The target is an anti-sigma factor antagonist from an Armatimonadota bacterium. Its site is a largely helical surface with adjoining loops, and the binder is a 118-residue nanobody.

Target sequence: MAEAWRVSRLQIEVKYQDNIPIIAASGECDLITSRKLKETIDNLIATGHCKIIFDFTNMTYIDSSGFRTLLDAKKKTSLKGGDIVLVSPSSPVERVYKLLHLDELIVRTDEVESAVQKLETLSCS

Starting nanobody: EVQLQASGGGLVQPGGSLRLSCAASGIIMGLYRFSWYRQAPGKQREVVATIGARGRTKYQDSVEGRFTISRDMAKNTVYLQMNSLKPEDTAVYFCNAQDLLDLDEDYWGQGTQVTVSS

In silico complex, binder last:
Amino acid sequence: MAEAWRVSRLQIEVKYQDNIPIIAASGECDLITSRKLKETIDNLIATGHCKIIFDFTNMTYIDSSGFRTLLDAKKKTSLKGGDIVLVSPSSPVERVYKLLHLDELIVRTDEVESAVQKLETLSCS
Amino acid sequence: EVQLQASGGGLVQPGGSLRLSCAASGIIMGLYRFSWYRQAPGKQREVVATIGARGRTKYQDSVEGRFTISRDMAKNTVYLQMNSLKPEDTAVYFCNAQDLLDLDEDYWGQGTQVTVSS
Repeated sequence: MAEAWRVSRLQIEVKYQDNIPIIAASGECDLITSRKLKETIDNLIATGHCKIIFDFTNMTYIDSSGFRTLLDAKKKTSLKGGDIVLVSPSSPVERVYKLLHLDELIVRTDEVESAVQKLETLSCS
Repeated sequence: EVQLQASGGGLVQPGGSLRLSCAASGIIMGLYRFSWYRQAPGKQREVVATIGARGRTKYQDSVEGRFTISRDMAKNTVYLQMNSLKPEDTAVYFCNAQDLLDLDEDYWGQGTQVTVSS
């Protein structure tokens, strides 16, 4: 066969609602695959975005390395007057989110529309 | 450079009120947990009230219902409203800011004396 069977462990799609990027990530986010997520975040920030929504509905695994990437995004966006919101995390993601006590720092919503509403009053600087 | 300046202490009669202020510079309020601690003579420093980066508050049992921690994001200031003060509230009060992105780092203000005389 000319093509090898490969299972991508993390797939990322970037969508937009009201000019706010939504990173829809699916699969597994760990030390290795989180680099792809970090690059996506850094590119969005470099092009002027300070408000980012993370749609983790289809994330099947995340560890502390994956959440470190979100914490870095929280810092970078906050420095510019923005924020991040985590939307609809799957049960495995929710468990790690709570275990790491990230509810004190990262806003979580059930729907993208709620995330947009929480972010729309912020202005990038 | 992060700096915390606590103020608002003083002498007050039992049942009185005081409002402590902690003016913060060099920080983004949404990335820090703020706490008020107190230390009475001969005792260990203890946490009195905490306000998280998203505004959630927690209180020591002995002050709940009497003290209110709050913040003004525009003024970069954290407050402790202390009502129904008792002699056992007499202490030096300190504000503390803990970096939620680097839990090894926290910052302390200078103490402000609260004295409740009977």

All structures and binding outcomes here are computed, not measured. Numbering is sequential along each chain, not an antibody scheme, and residues are the binder's unless marked as the target's.

Initially, Ile28 and Leu31 of CDR1 lie around target Ser78, while Arg33 forms a salt bridge with target Glu104. Arg54 of CDR2 hydrogen-bonds to the backbone of target Asp103, and Leu100 and Leu101 of CDR3 meet target Leu105.

Checked in silico, p.Leu31Glu/p.Arg54Gln/p.Arg56Ser looks like a downgrade. The variant cannot be placed reliably, so its contacts are unknown. Leu31 rests against target Lys74 and Ser78, and Arg54 against target Glu104 and Val107, making their loss a likelier cause than that of Arg56, which has no consistent partner.

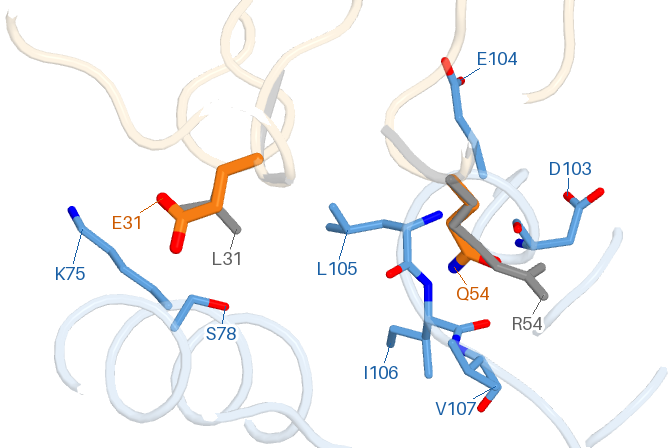
Replacements p.Leu31Glu/p.Arg54Gln on the earlier pose, old side chains gray and new orange, with target residues including Ser78 and Glu104 in blue. These views use one predicted model apiece and draw its polar contacts as dashes; the discussion ignores those that don't recur across predictions.

The predicted binding call for p.Leu31Tyr/p.Ala53His is a loss. No dependable complex emerges. Leu31 already touches the target and Ala53 in CDR2 grazes target Glu104 and Leu105, so either ring may be too bulky.

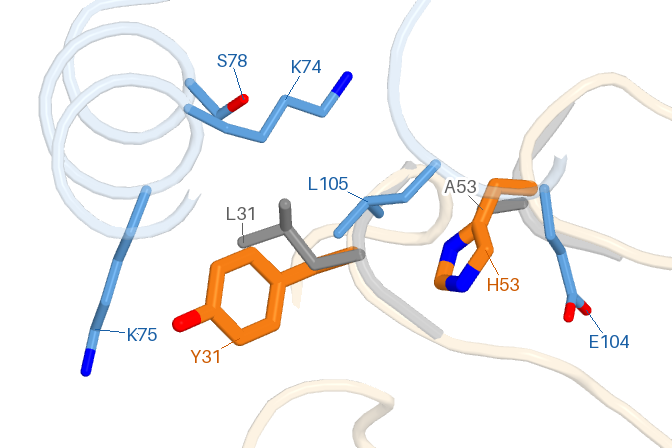
Replacements p.Leu31Tyr/p.Ala53His on the earlier pose, near target Lys74, Ser78, Glu104 and Leu105.

Owing to p.Leu101Ile, the modelled complex strengthens, and this becomes the best design so far. Isoleucine keeps leucine's hydrophobic contacts with target Leu71 and Leu105 but drops target Lys75. Its shape may suit the patch better, though the contacts alone do not explain the gain.

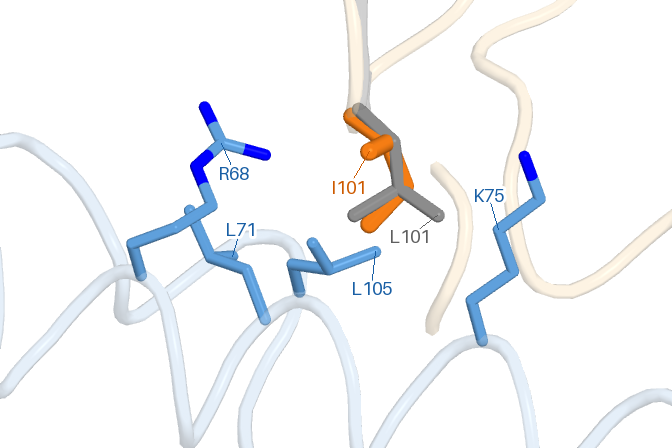
Replacement p.Leu101Ile beside target Leu71, Lys75 and Leu105.

The p.Ile101Val change is predicted to be about neutral for binding, so Ile101 stays. The shorter valine leaves target Leu71 and Leu105, while its backbone hydrogen-bonds to target Arg68 and Asp102 gains a salt bridge with target Lys75. These polar contacts may offset the lost packing.

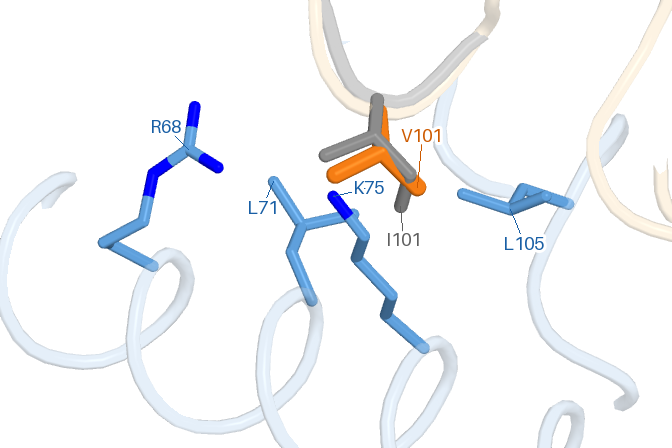
Replacement p.Ile101Val beside target Arg68, Leu71, Lys75 and Leu105.

By the model's reckoning, p.Ile28Val/p.Arg54Thr binds more strongly than the best design so far, and both replacements carry forward. Val28 keeps target Ser78 but releases target Leu79. Thr54 preserves arginine's contacts and adds target Ile106, and both it and Ala53 now form main-chain hydrogen bonds with the backbone of target Glu104. Ala53 also settles against target Leu105, which Ile101 leaves, and the Gly30 backbone bonds to target Lys74. A shorter residue at 54 plausibly lets CDR2 approach more closely, though neither replacement is tested alone.

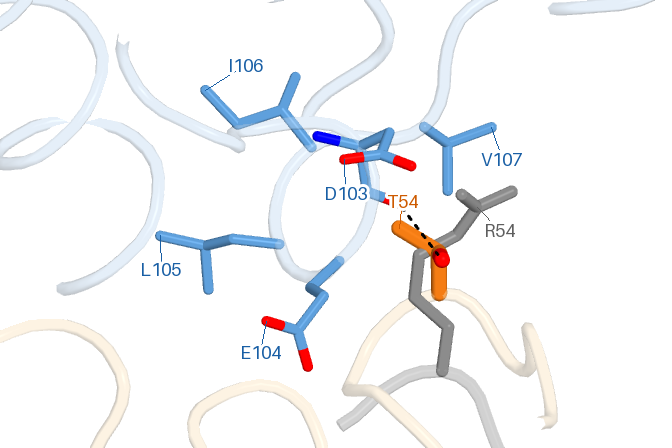
Replacement p.Arg54Thr along target Asp103 through Val107.

In silico, p.Leu100Pro/p.Ile101Ser looks like a large downgrade. It removes the side chains touching target Glu104, Leu105 and Leu71, and no credible binding mode remains. Serine offers little hydrophobic surface, and proline may distort CDR3.

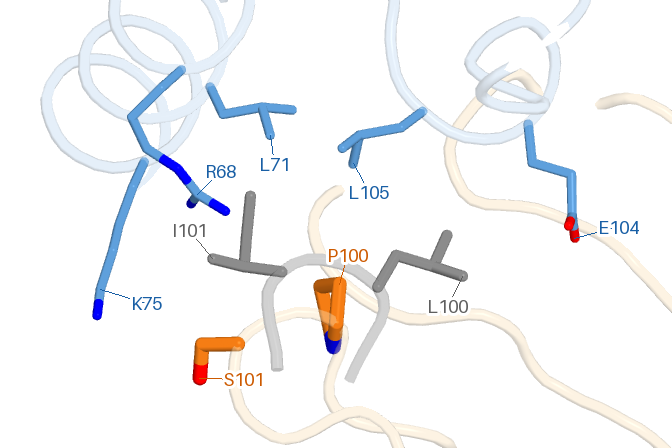
Replacements p.Leu100Pro/p.Ile101Ser on the earlier pose, near target Leu71, Glu104 and Leu105.

The computed call for p.Leu100His is a loss. Leucine lies against target Glu104 and Leu105, whereas histidine only brushes the latter. Lys58 gains a salt bridge with target Glu104, and Asp102 and the Ile101 backbone engage target Arg68, but these apparently cannot replace leucine's nonpolar fit.

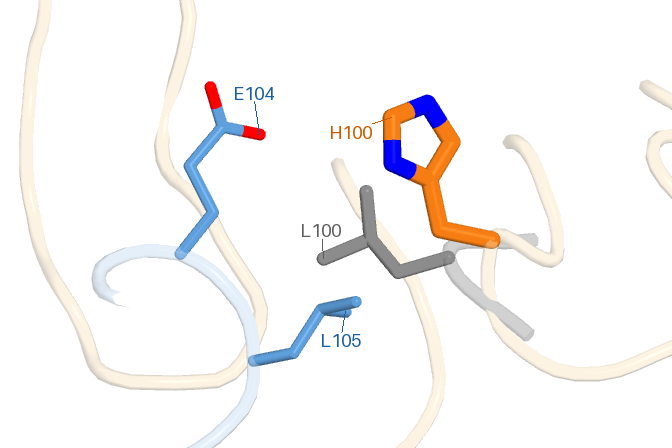
Replacement p.Leu100His beside target Glu104 and Leu105.

With p.Gly52Gln, the predicted complex weakens. Glutamine presses against target Glu104, which this CDR2 glycine scarcely reaches. However, Thr54 loses its hydrogen bonds to the backbone of target Asp103 and Glu104, and Leu100 loses the latter as a packing partner. The long side chain seems to wedge the loop away.

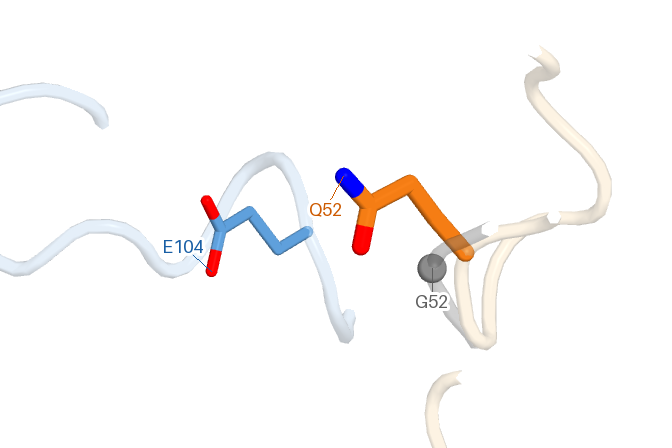
Replacement p.Gly52Gln beside target Glu104.

The p.Leu31Gln/p.Arg33Pro/p.Thr54Arg change badly hurts predicted binding. The model finds no trustworthy placement. The variant makes a hydrophobic contact polar, removes the salt bridge to target Glu104 and restores bulk where Thr54 hugs the target backbone. Any of these could contribute.

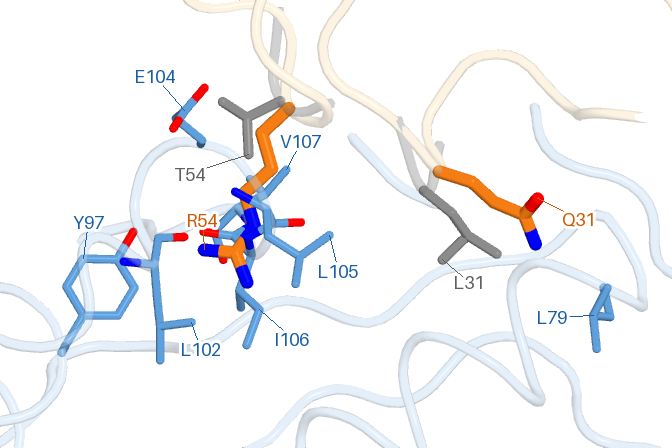
Replacements p.Leu31Gln/p.Thr54Arg on the earlier pose, with target Leu79, Tyr97 and Glu104 through Val107.

The model rates p.Gly30Arg/p.Gly52Ser a stronger binder than the best design so far, and both replacements are kept. Arg30 retains the backbone hydrogen bond to target Lys74, extends over target Ser78, Asp83 and Leu122, and bonds to the backbone of target Gly82. Ser52 rests against target Glu104 without costing Thr54 its bonds. Either added side chain may supply the gain.

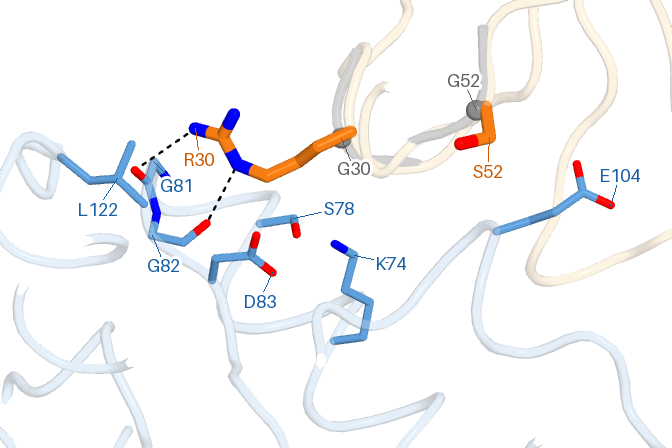
Replacements p.Gly30Arg/p.Gly52Ser with target Lys74, Gly82, Asp83, Glu104 and Leu122.

Checked computationally, p.Arg30Thr/p.Ser52Asn looks like a downgrade. Thr30 keeps the backbone bond and hydrogen-bonds to target Ser78, but lacks arginine's reach. Asn52 still touches target Glu104, yet Thr54 loses its bond to target Asp103 and Ile101 leaves target Leu71. The resemblance to Gln52 suggests crowding again.

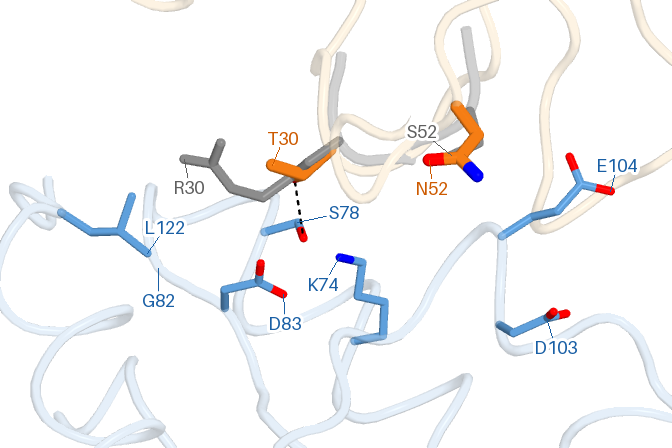
Replacements p.Arg30Thr/p.Ser52Asn with target Lys74, Ser78, Asp103 and Glu104.

The predicted call for p.Arg56Ile is a gain, and Ile56 carries forward. By now Arg56 in CDR2 forms a salt bridge with target Asp103. Isoleucine trades it for packing against the same residue, and Thr54 gains a hydrogen bond to the backbone of target Glu104. Better seating of the loop may outweigh the charge pair.

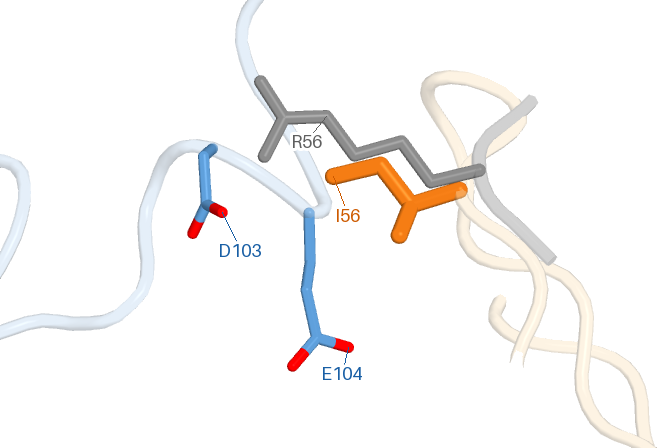
Replacement p.Arg56Ile beside target Asp103 and Glu104.

Owing to p.Ser52Glu/p.Leu100Val, the modelled complex weakens sharply. Where Ser52 hydrogen-bonds to the backbone of target Glu104, glutamate brings a like charge close to that residue, probably repelling it. Val100 keeps target Leu105 but no longer reaches target Glu104, and Ala53 loses its packing against target Leu105.

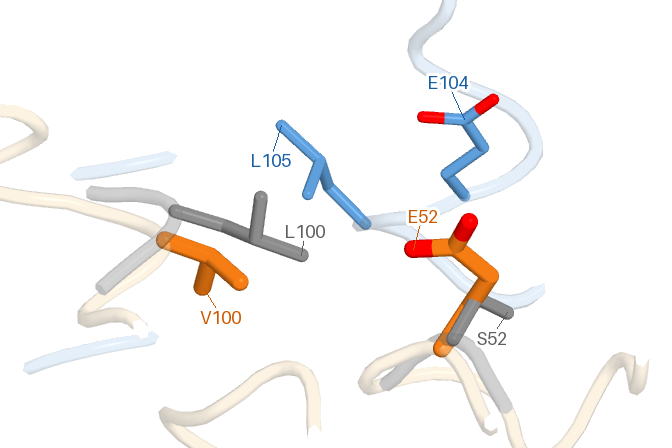
Replacements p.Ser52Glu/p.Leu100Val beside target Glu104 and Leu105.

The p.Arg30Asn/p.Phe34Leu change is roughly neutral for predicted binding and is not kept. Asn30 retains the backbone bond to target Lys74 and exchanges packing against target Ser78 and Asp83 for hydrogen bonds to both. Thr54 loses a bond to target Glu104, and position 34 has no consistent partner either way. The exchanges appear to balance.

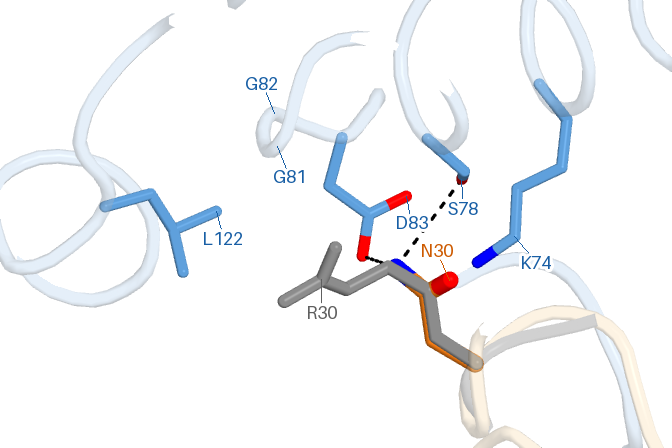
Replacement p.Arg30Asn beside target Lys74, Ser78 and Asp83.

By the model's reckoning, p.Tyr32Val/p.Phe34Leu/p.Asp106Asn binds more strongly than the best design so far and succeeds it. None of these CDR1 and CDR3 positions steadily touches the target before or after, and Arg30 loses its packing against target Ser78. The contacts do not explain the gain, although an effect on loop shape is possible.

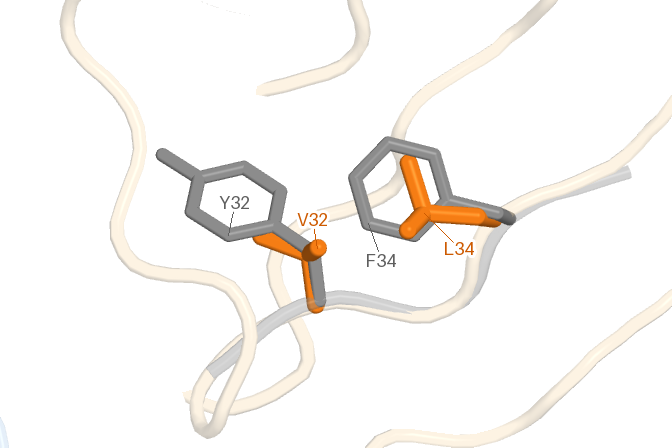
Replacements p.Tyr32Val/p.Phe34Leu, with no target residue near enough to draw.

In silico, p.Arg30Glu/p.Leu31Glu/p.Ile56Asn looks like a severe downgrade. No reliable complex is found. The variant puts at risk Arg30's packing with target Asp83 and Leu122, Leu31's with target Lys74, Lys75 and Ser78, and Ile56's with target Asp103. Glu30 may also be repelled by target Asp83.

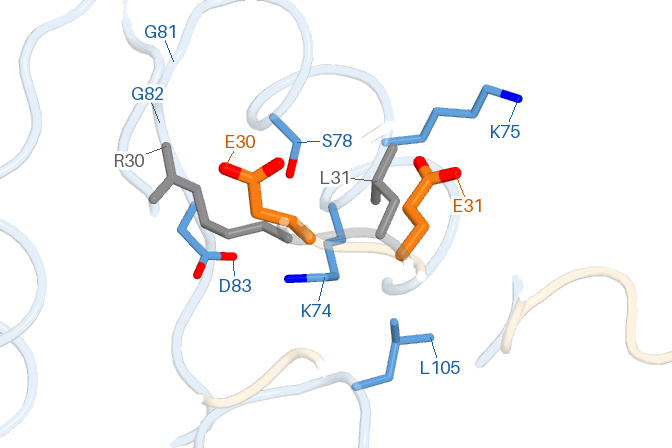
Replacements p.Arg30Glu/p.Leu31Glu with target Lys74, Lys75, Ser78 and Asp83.

The best design overall is p.Ile28Val/p.Gly30Arg/p.Tyr32Val/p.Phe34Leu/p.Gly52Ser/p.Arg54Thr/p.Arg56Ile/p.Leu101Ile/p.Asp106Asn. Its interface is confidently modelled, and its predicted binding is far better than the starting nanobody's.

Final sequence: EVQLQASGGGLVQPGGSLRLSCAASGIVMRLVRLSWYRQAPGKQREVVATISATGITKYQDSVEGRFTISRDMAKNTVYLQMNSLKPEDTAVYFCNAQDLIDLDENYWGQGTQVTVSS

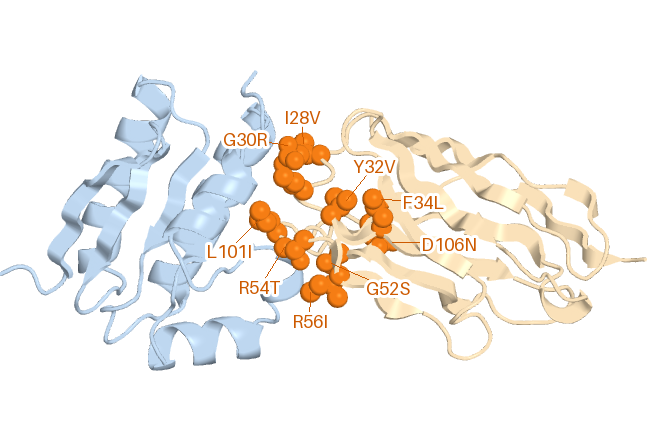
The whole final complex, target pale blue and binder pale orange, with side chains that differ from the start as orange spheres.

The predictions favor a compact CDR2 lying along target Asp103 through Val107 and hydrogen-bonding to its backbone: small residues at 52 and 53, threonine at 54 and isoleucine at 56. They also favor aliphatic packing, with Leu100 and Ile101 around target Leu105 and Leu31 against target Lys74, Lys75 and Ser78. Position 30 appears to suit a side chain that reaches target Asp83, either arginine or asparagine. Arg33 and Asp102 supply salt bridges to target Glu104 and Lys75, respectively, though neither is tested alone.

The predictions disfavor anything larger than serine at 52, especially an acid, and every tested departure from leucine at 31 or 100. Of these, only Gln52 and His100 are isolated, so the remaining warnings rest on combined replacements. Extra salt bridges appear to be poor compensation for lost hydrophobic packing at 100 or a crowded CDR2.